How does a binder grip a surface where oily and charged side chains sit side by side? This site on NinB, a protein from Pseudomonadota, mixes hydrophobic and acidic residues along a helix, with arginines close by. Covering the oily groups releases water, but burying a charge without a partner is costly.

NinB sequence: MRQRMLNPKSFLLIGASQQAAAQAFLANLPLDADEPLEVVVRERQKPRRMSQNALMWAGPLRDISEQAWVQGQRFAAEVWHEQFKRDYLPEEFDPELCLEGYRKWDFTPRGDRVLVGSTTMLTRRGMTQYLQMVEAAGAALGVQFGAREGQ

Starting nanobody: QVQLQESGGGLVQAGGSLRLSCAVSGSIGLILETDWYRQAPGKQRELVASLLFLGKTDYADSVKGRFTITRDNAKNTVYLQMNSLKPEDTAVYYCHAAGFGSSNKKSVYDYWGQGTQVTVSS

Here is the predicted structure of the unmutated complex.
Amino acid sequence: MRQRMLNPKSFLLIGASQQAAAQAFLANLPLDADEPLEVVVRERQKPRRMSQNALMWAGPLRDISEQAWVQGQRFAAEVWHEQFKRDYLPEEFDPELCLEGYRKWDFTPRGDRVLVGSTTMLTRRGMTQYLQMVEAAGAALGVQFGAREGQ
Amino acid sequence: QVQLQESGGGLVQAGGSLRLSCAVSGSIGLILETDWYRQAPGKQRELVASLLFLGKTDYADSVKGRFTITRDNAKNTVYLQMNSLKPEDTAVYYCHAAGFGSSNKKSVYDYWGQGTQVTVSS
């Protein structure tokens, strides 16, 4: 029998009414010992502003893809993204820079390292630091960043 | 077809030096990362040295200061200079590259050489 998939659900517990809504939700969940549900309670992690990833693609990565020449070629933003993840993602978990569960590398059973890190697992501070390094690399390649406000 | 071909392995006395080469040929797109791994019998592969597209290098603690990874772009070849070799450096050394395929930028692929034996005698 196919178990019904539940979408992830979050509650901000800012007061008694929100707590009551969370309790009512938990009380009505389907229970299956073979496919248990998990409840996680944690301090709210401030989400990055929705636009940090969008600003990266529409700003620094675009500017680098359009302006940086390497060995007589330019490269797409997706290429630079893969390169910069390898260069600048935090090597180890740091709670100031990384969301819980972050790892940069994992390993195959043979021992080969695989990049599993993602900018989506960075905190606001982590993403700001990452973008500073990306912009510094672009500047070293002669990129002028036109998407920055206040310049 | 992409091929990575290692060379330069062999037998050397402790304290000696070797330079491994990895020539990349075939229809590969952008190489993001080129690495050397090693594997001794009965052990997992170990990352030894890494060279990223923009030149950042990284080394295993056990080889820092003794090994140097470099690239010759004109020859499309990556080198591992191994100095002050020790018996525990004895292993098969593998060249690895991560990069895009020649046809599109949709996925990063892993490419491996066949390996070259390095044996360091005491």

All structures and binding outcomes here are computed predictions rather than measurements. Numbering is sequential along each chain, not by an antibody scheme, and residues are the nanobody's unless assigned to the target, NinB. Each round alters the running best, and only swaps bringing a predicted gain carry forward.

## Round 1: F53L

Problem: What does F53L do in CDR2?

Solution: It is predicted to destabilize the complex. F53 rests against NinB's V70, F75, W80 and Q83. Leucine may fill that space less well in this design, but the variant cannot be placed reliably.

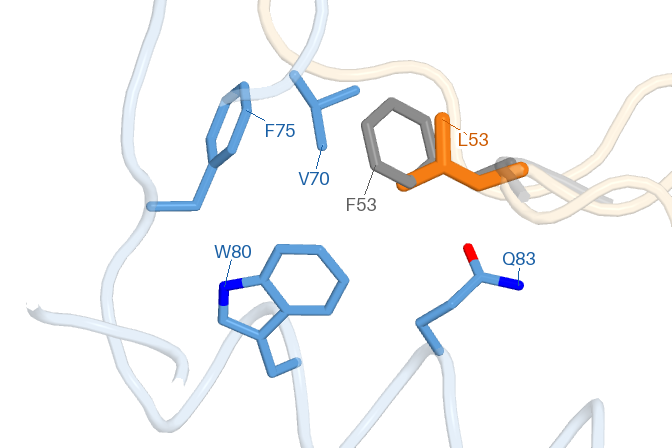
F53L beside target V70, F75, W80 and Q83, with the old side chain gray, the new orange and the target's residues blue. These views use one predicted model apiece and draw its polar contacts as dashes; the text counts only contacts that most of the models share.

## Round 2: L52F

Problem: And L52F, next door?

Solution: Predicted affinity increases, and the swap stays. Leucine touches NinB's R86 and D87, whereas phenylalanine meets its R86 and W105, plausible partners for a ring. K56 also gains a salt bridge to target E91.

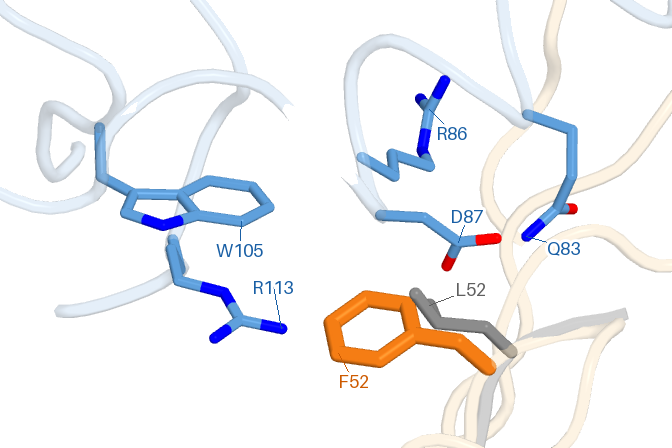
L52F near target R86, D87 and W105.

## Round 3: L32Y

Problem: How does L32Y fare in CDR1?

Solution: It brings a predicted loss. L32 lies against NinB's E82 and R86, where tyrosine may be too bulky, though no dependable structure confirms this.

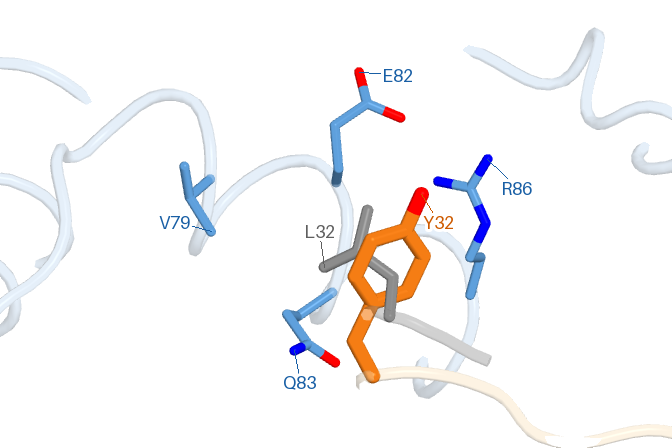
L32Y near target E82 and R86.

## Round 4: L32F and L54I

Problem: What if L32F accompanies L54I in CDR2?

Solution: Predicted affinity decreases. L32 contacts NinB's E82 and R86, while L54 covers its W80, Q83 and F84. Either the ring or the shifted branch could disturb the fit; the new arrangement is uncertain.

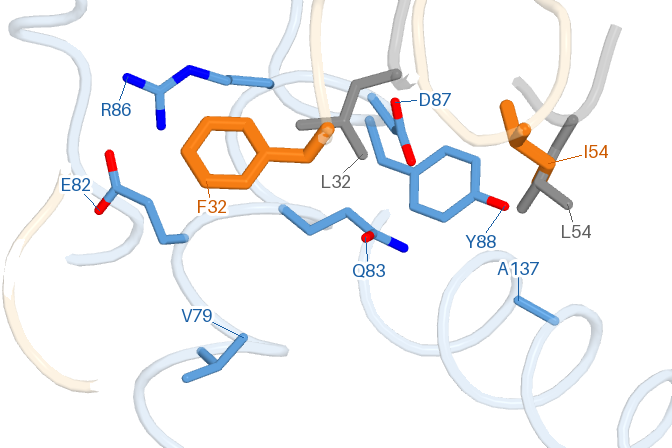
L32F and L54I near target E82, Q83, R86 and Y88.

## Round 5: G29Y

Problem: What happens when G29Y adds a side chain to CDR1?

Solution: A predicted gain makes this the running best. Glycine has no lasting contact, while tyrosine grazes NinB's Q73 through A76 and V79. Such light contact may be only part of the explanation.

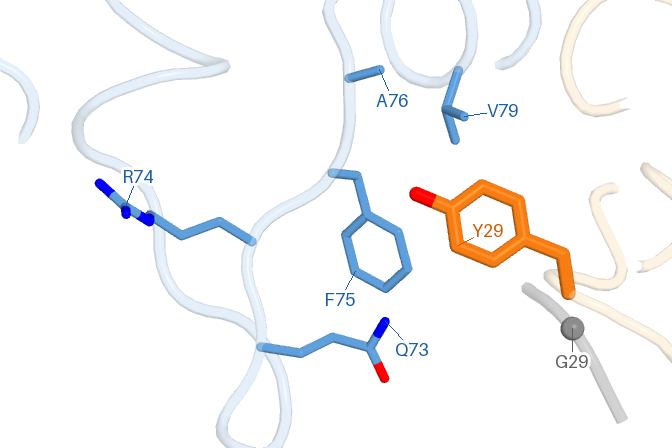
G29Y near target Q73, F75 and V79.

## Round 6: L30I and L54N

Problem: What follows from replacing two leucines, through L30I and L54N?

Solution: The predicted loss is large, with no trustworthy binding geometry. In the running best, L30 in CDR1 covers NinB's F75 and V79, and L54 its W80 and Q83. Polar asparagine plausibly sacrifices hydrophobic packing, but either swap could be responsible.

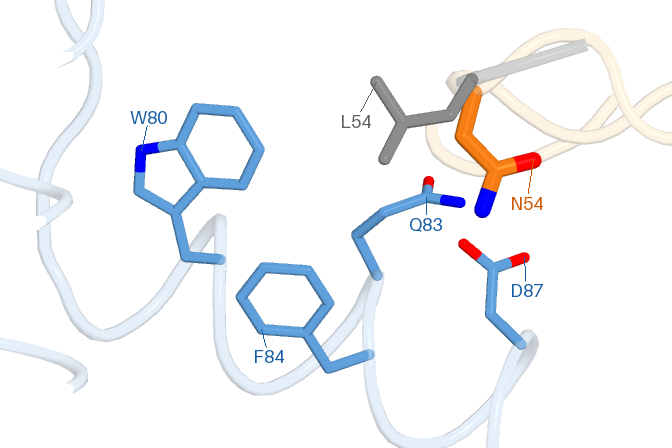
L54N, laid onto the earlier design's pose, near target W80, Q83 and F84.

## Round 7: D35S and K56G

Problem: What about D35S in CDR1 with K56G in CDR2?

Solution: Predicted affinity decreases sharply. D35 pairs with NinB's R113, while K56 pairs with its E91 and hydrogen-bonds to its D87 backbone. Removing both charges forfeits those salt bridges, though the variant's placement is unresolved and neither swap is tested alone.

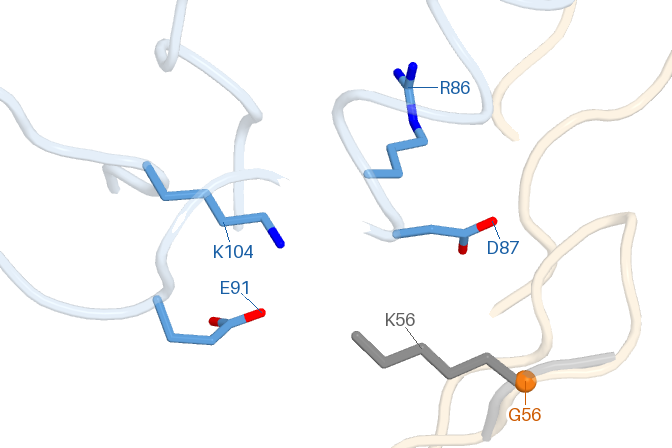
K56G near target D87, E91 and K104.

## Round 8: F52S

Problem: How does CDR2 respond to F52S?

Solution: The swap is predicted to stabilize the complex and is kept. Ring packing against NinB's R86 and W105 gives way to a hydrogen bond with its D87, which K56 now also leans on. A hydroxyl suits a carboxylate, perhaps enough to outweigh losing D35's salt bridge and some L30 and L32 packing.

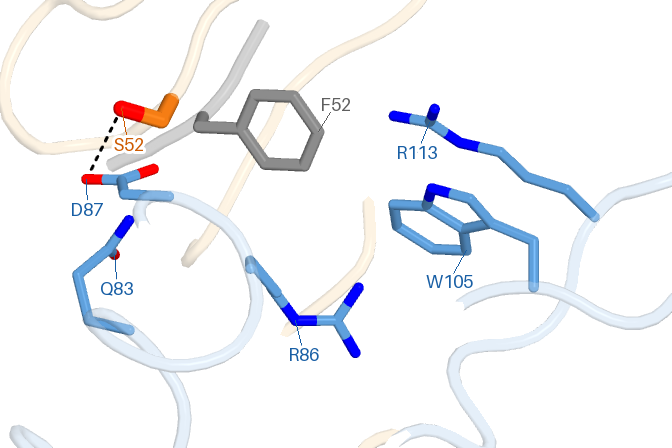
F52S near target R86, D87 and W105.

## Round 9: Y29M

Problem: Back in CDR1, what does Y29M do?

Solution: Predicted affinity decreases, despite K56 regaining its bridge to target E91. Y29 by now rests on NinB's F75, whereas methionine finds no stable partner, suggesting that the aromatic contact helps.

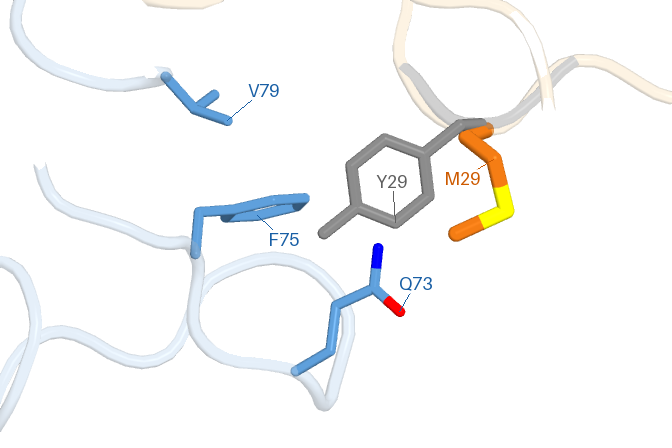
Y29M near target Q73, F75 and V79.

## Round 10: K105W

Problem: Moving to CDR3, what comes of K105W?

Solution: It is predicted to destabilize the complex greatly. Lysine has no persistent contact, while tryptophan reaches NinB's A76, E78 and V79. These added contacts do not explain the loss.

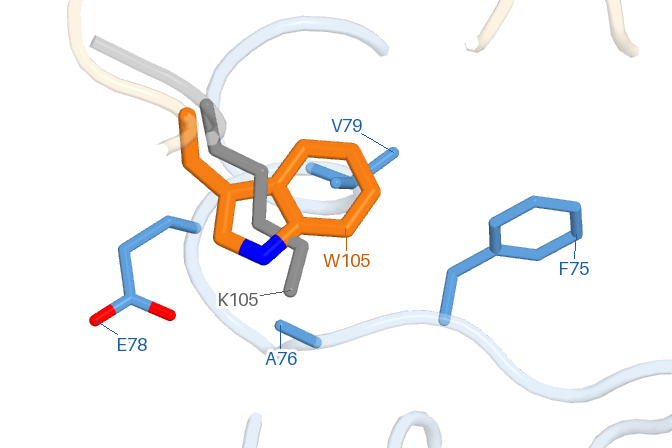
K105W near target A76, E78 and V79.

## Round 11: V108E

Problem: And V108E, further along CDR3?

Solution: A large predicted loss follows. Valine sits against NinB's E82, so glutamate puts two negative charges together. Repulsion probably outweighs a new salt bridge from D58 to target R113.

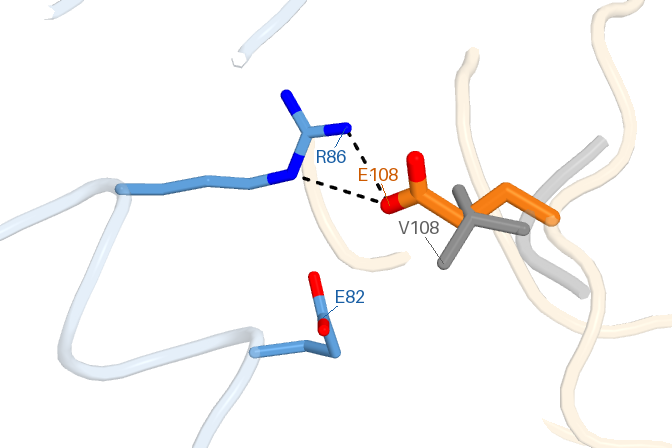
V108E near target E82 and R86.

## Round 12: I28V and F53L

Problem: What happens when F53L returns, alongside I28V in CDR1?

Solution: Predicted affinity increases, and both carry forward. Neither residue at 28 holds a target contact. L53 keeps NinB's V70 and Q83 but leaves its F75, while L32 regains target E82. Since F53L alone was a predicted loss earlier, I28V or the intervening swaps may make the difference.

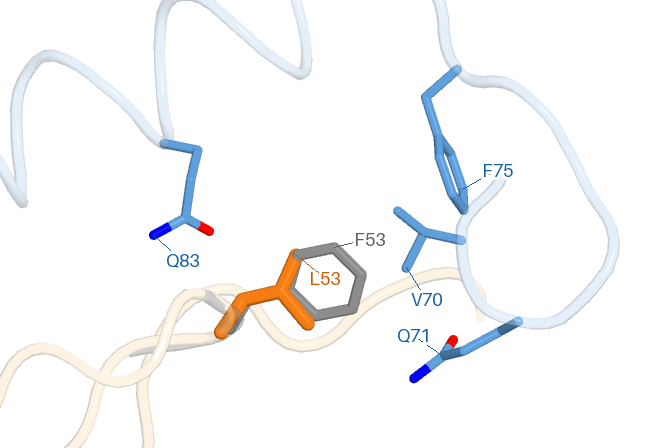
F53L near target V70, F75 and Q83.

## Round 13: L30S and E33V

Problem: How do L30S and E33V fare together in CDR1?

Solution: The pair is predicted to destabilize the complex. Position 30 shifts from NinB's F75 to its V79, and position 33 trades a salt bridge with target R113 for packing against target R86. L53 also loses target Q83. A new hydrogen bond from N73 to target Q71 apparently cannot compensate.

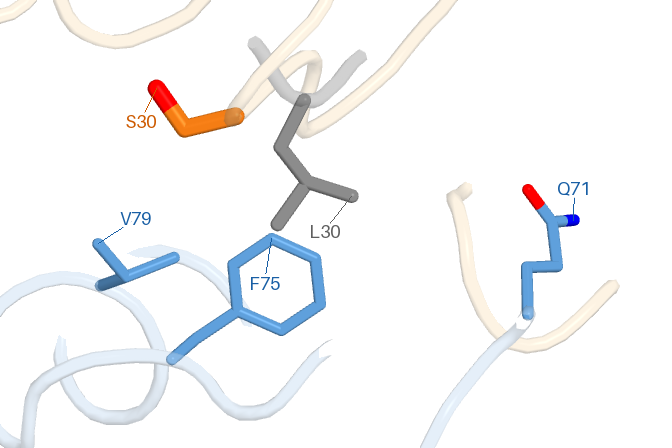
L30S near target Q71, F75 and V79.

## Round 14: L54E

Problem: What does L54E do in CDR2?

Solution: Predicted affinity decreases steeply, and no reliable bound structure emerges. Leucine nestles against NinB's W80, Q83 and F84. Glutamate would probably have to shed water in this largely aromatic patch without finding a countercharge.

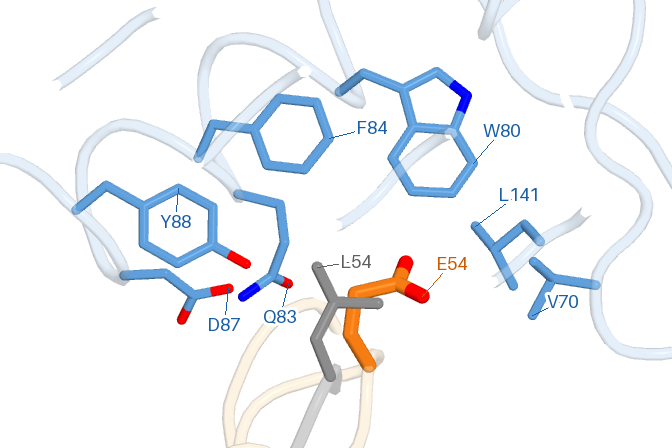
L54E near target W80, Q83 and F84.

## Round 15: F100Y and S102E

Problem: What about F100Y with S102E in CDR3?

Solution: The result is a predicted gain, and both are retained. F100 touches NinB's V79 and E82, and tyrosine keeps only the former. Position 102 has no steady partner before or after, so the contacts leave this gain unexplained.

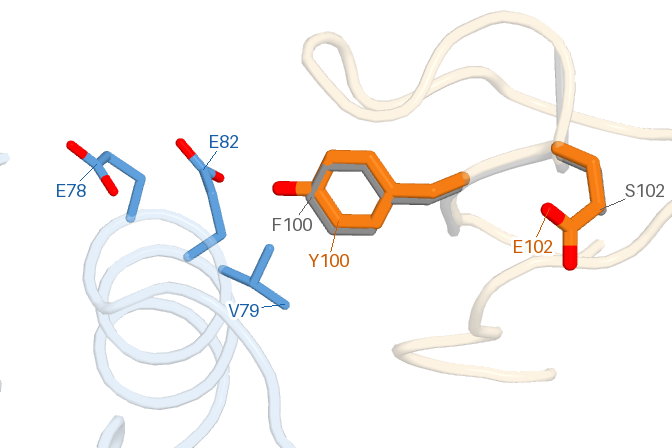
F100Y and S102E near target E78, V79 and E82.

## Round 16: L53F and L54W

Problem: What comes of placing two rings in CDR2, with L53F and L54W?

Solution: They bring a large predicted loss. F53 adds NinB's F75, V79 and W80, while W54 reaches its Y88, A137 and L141 and hydrogen-bonds to its D87. However, Y29 leaves target F75, and L32 loses target R86 and a backbone hydrogen bond to target Q83. The extra bulk may unseat CDR1.

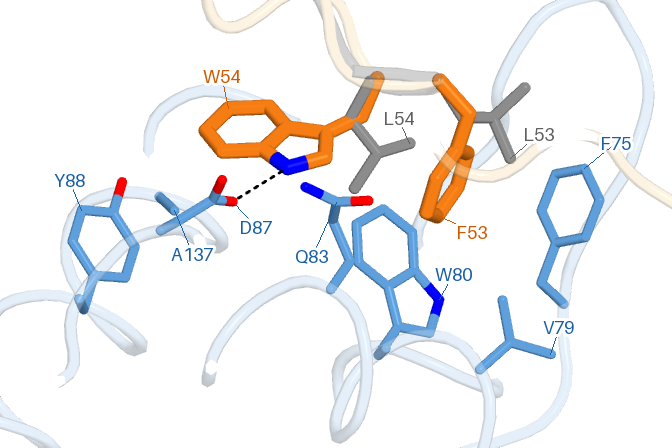
L53F and L54W near target F75, W80 and Y88, with the old binder laid onto the new pose.

## What NinB asks of a binder

The overall best comes from round 15. It carries I28V, G29Y, L52S, F53L, F100Y and S102E, with a confidently modelled interface and a large predicted gain over the start.

Final nanobody: QVQLQESGGGLVQAGGSLRLSCAVSGSVYLILETDWYRQAPGKQRELVASLSLLGKTDYADSVKGRFTITRDNAKNTVYLQMNSLKPEDTAVYYCHAAGYGESNKKSVYDYWGQGTQVTVSS

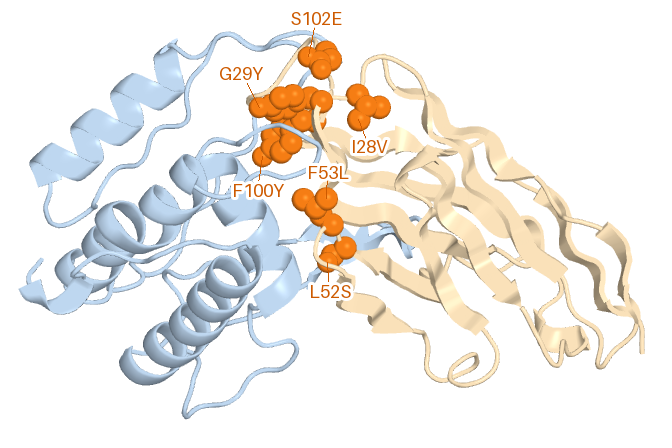
The final complex, with NinB pale blue, the nanobody pale orange and side chains that differ from the start as orange spheres.

The predictions favor hydrophobic cover of moderate size: Y29 and L30 on NinB's F75, L32 on its Q83 and R86, L53 on its V70, and L54 on its W80 and F84. In CDR3, aromatic Y100 meets target V79 and uncharged V108 meets target E82.

Around that cover, they favor matched polar partners: a small hydroxyl at 52 for NinB's D87, a positive charge at 56 for its E91, and an acid at 33 for its R113. Framework residues Y37, Q44, R45, L47 and W112, never varied, hold the target's P109 to R113 stretch.

They disfavor acids at 54 or 108, tyrosine at 32, tryptophan at 105, and paired rings at 53 and 54. Extra contact alone does not assure higher predicted affinity.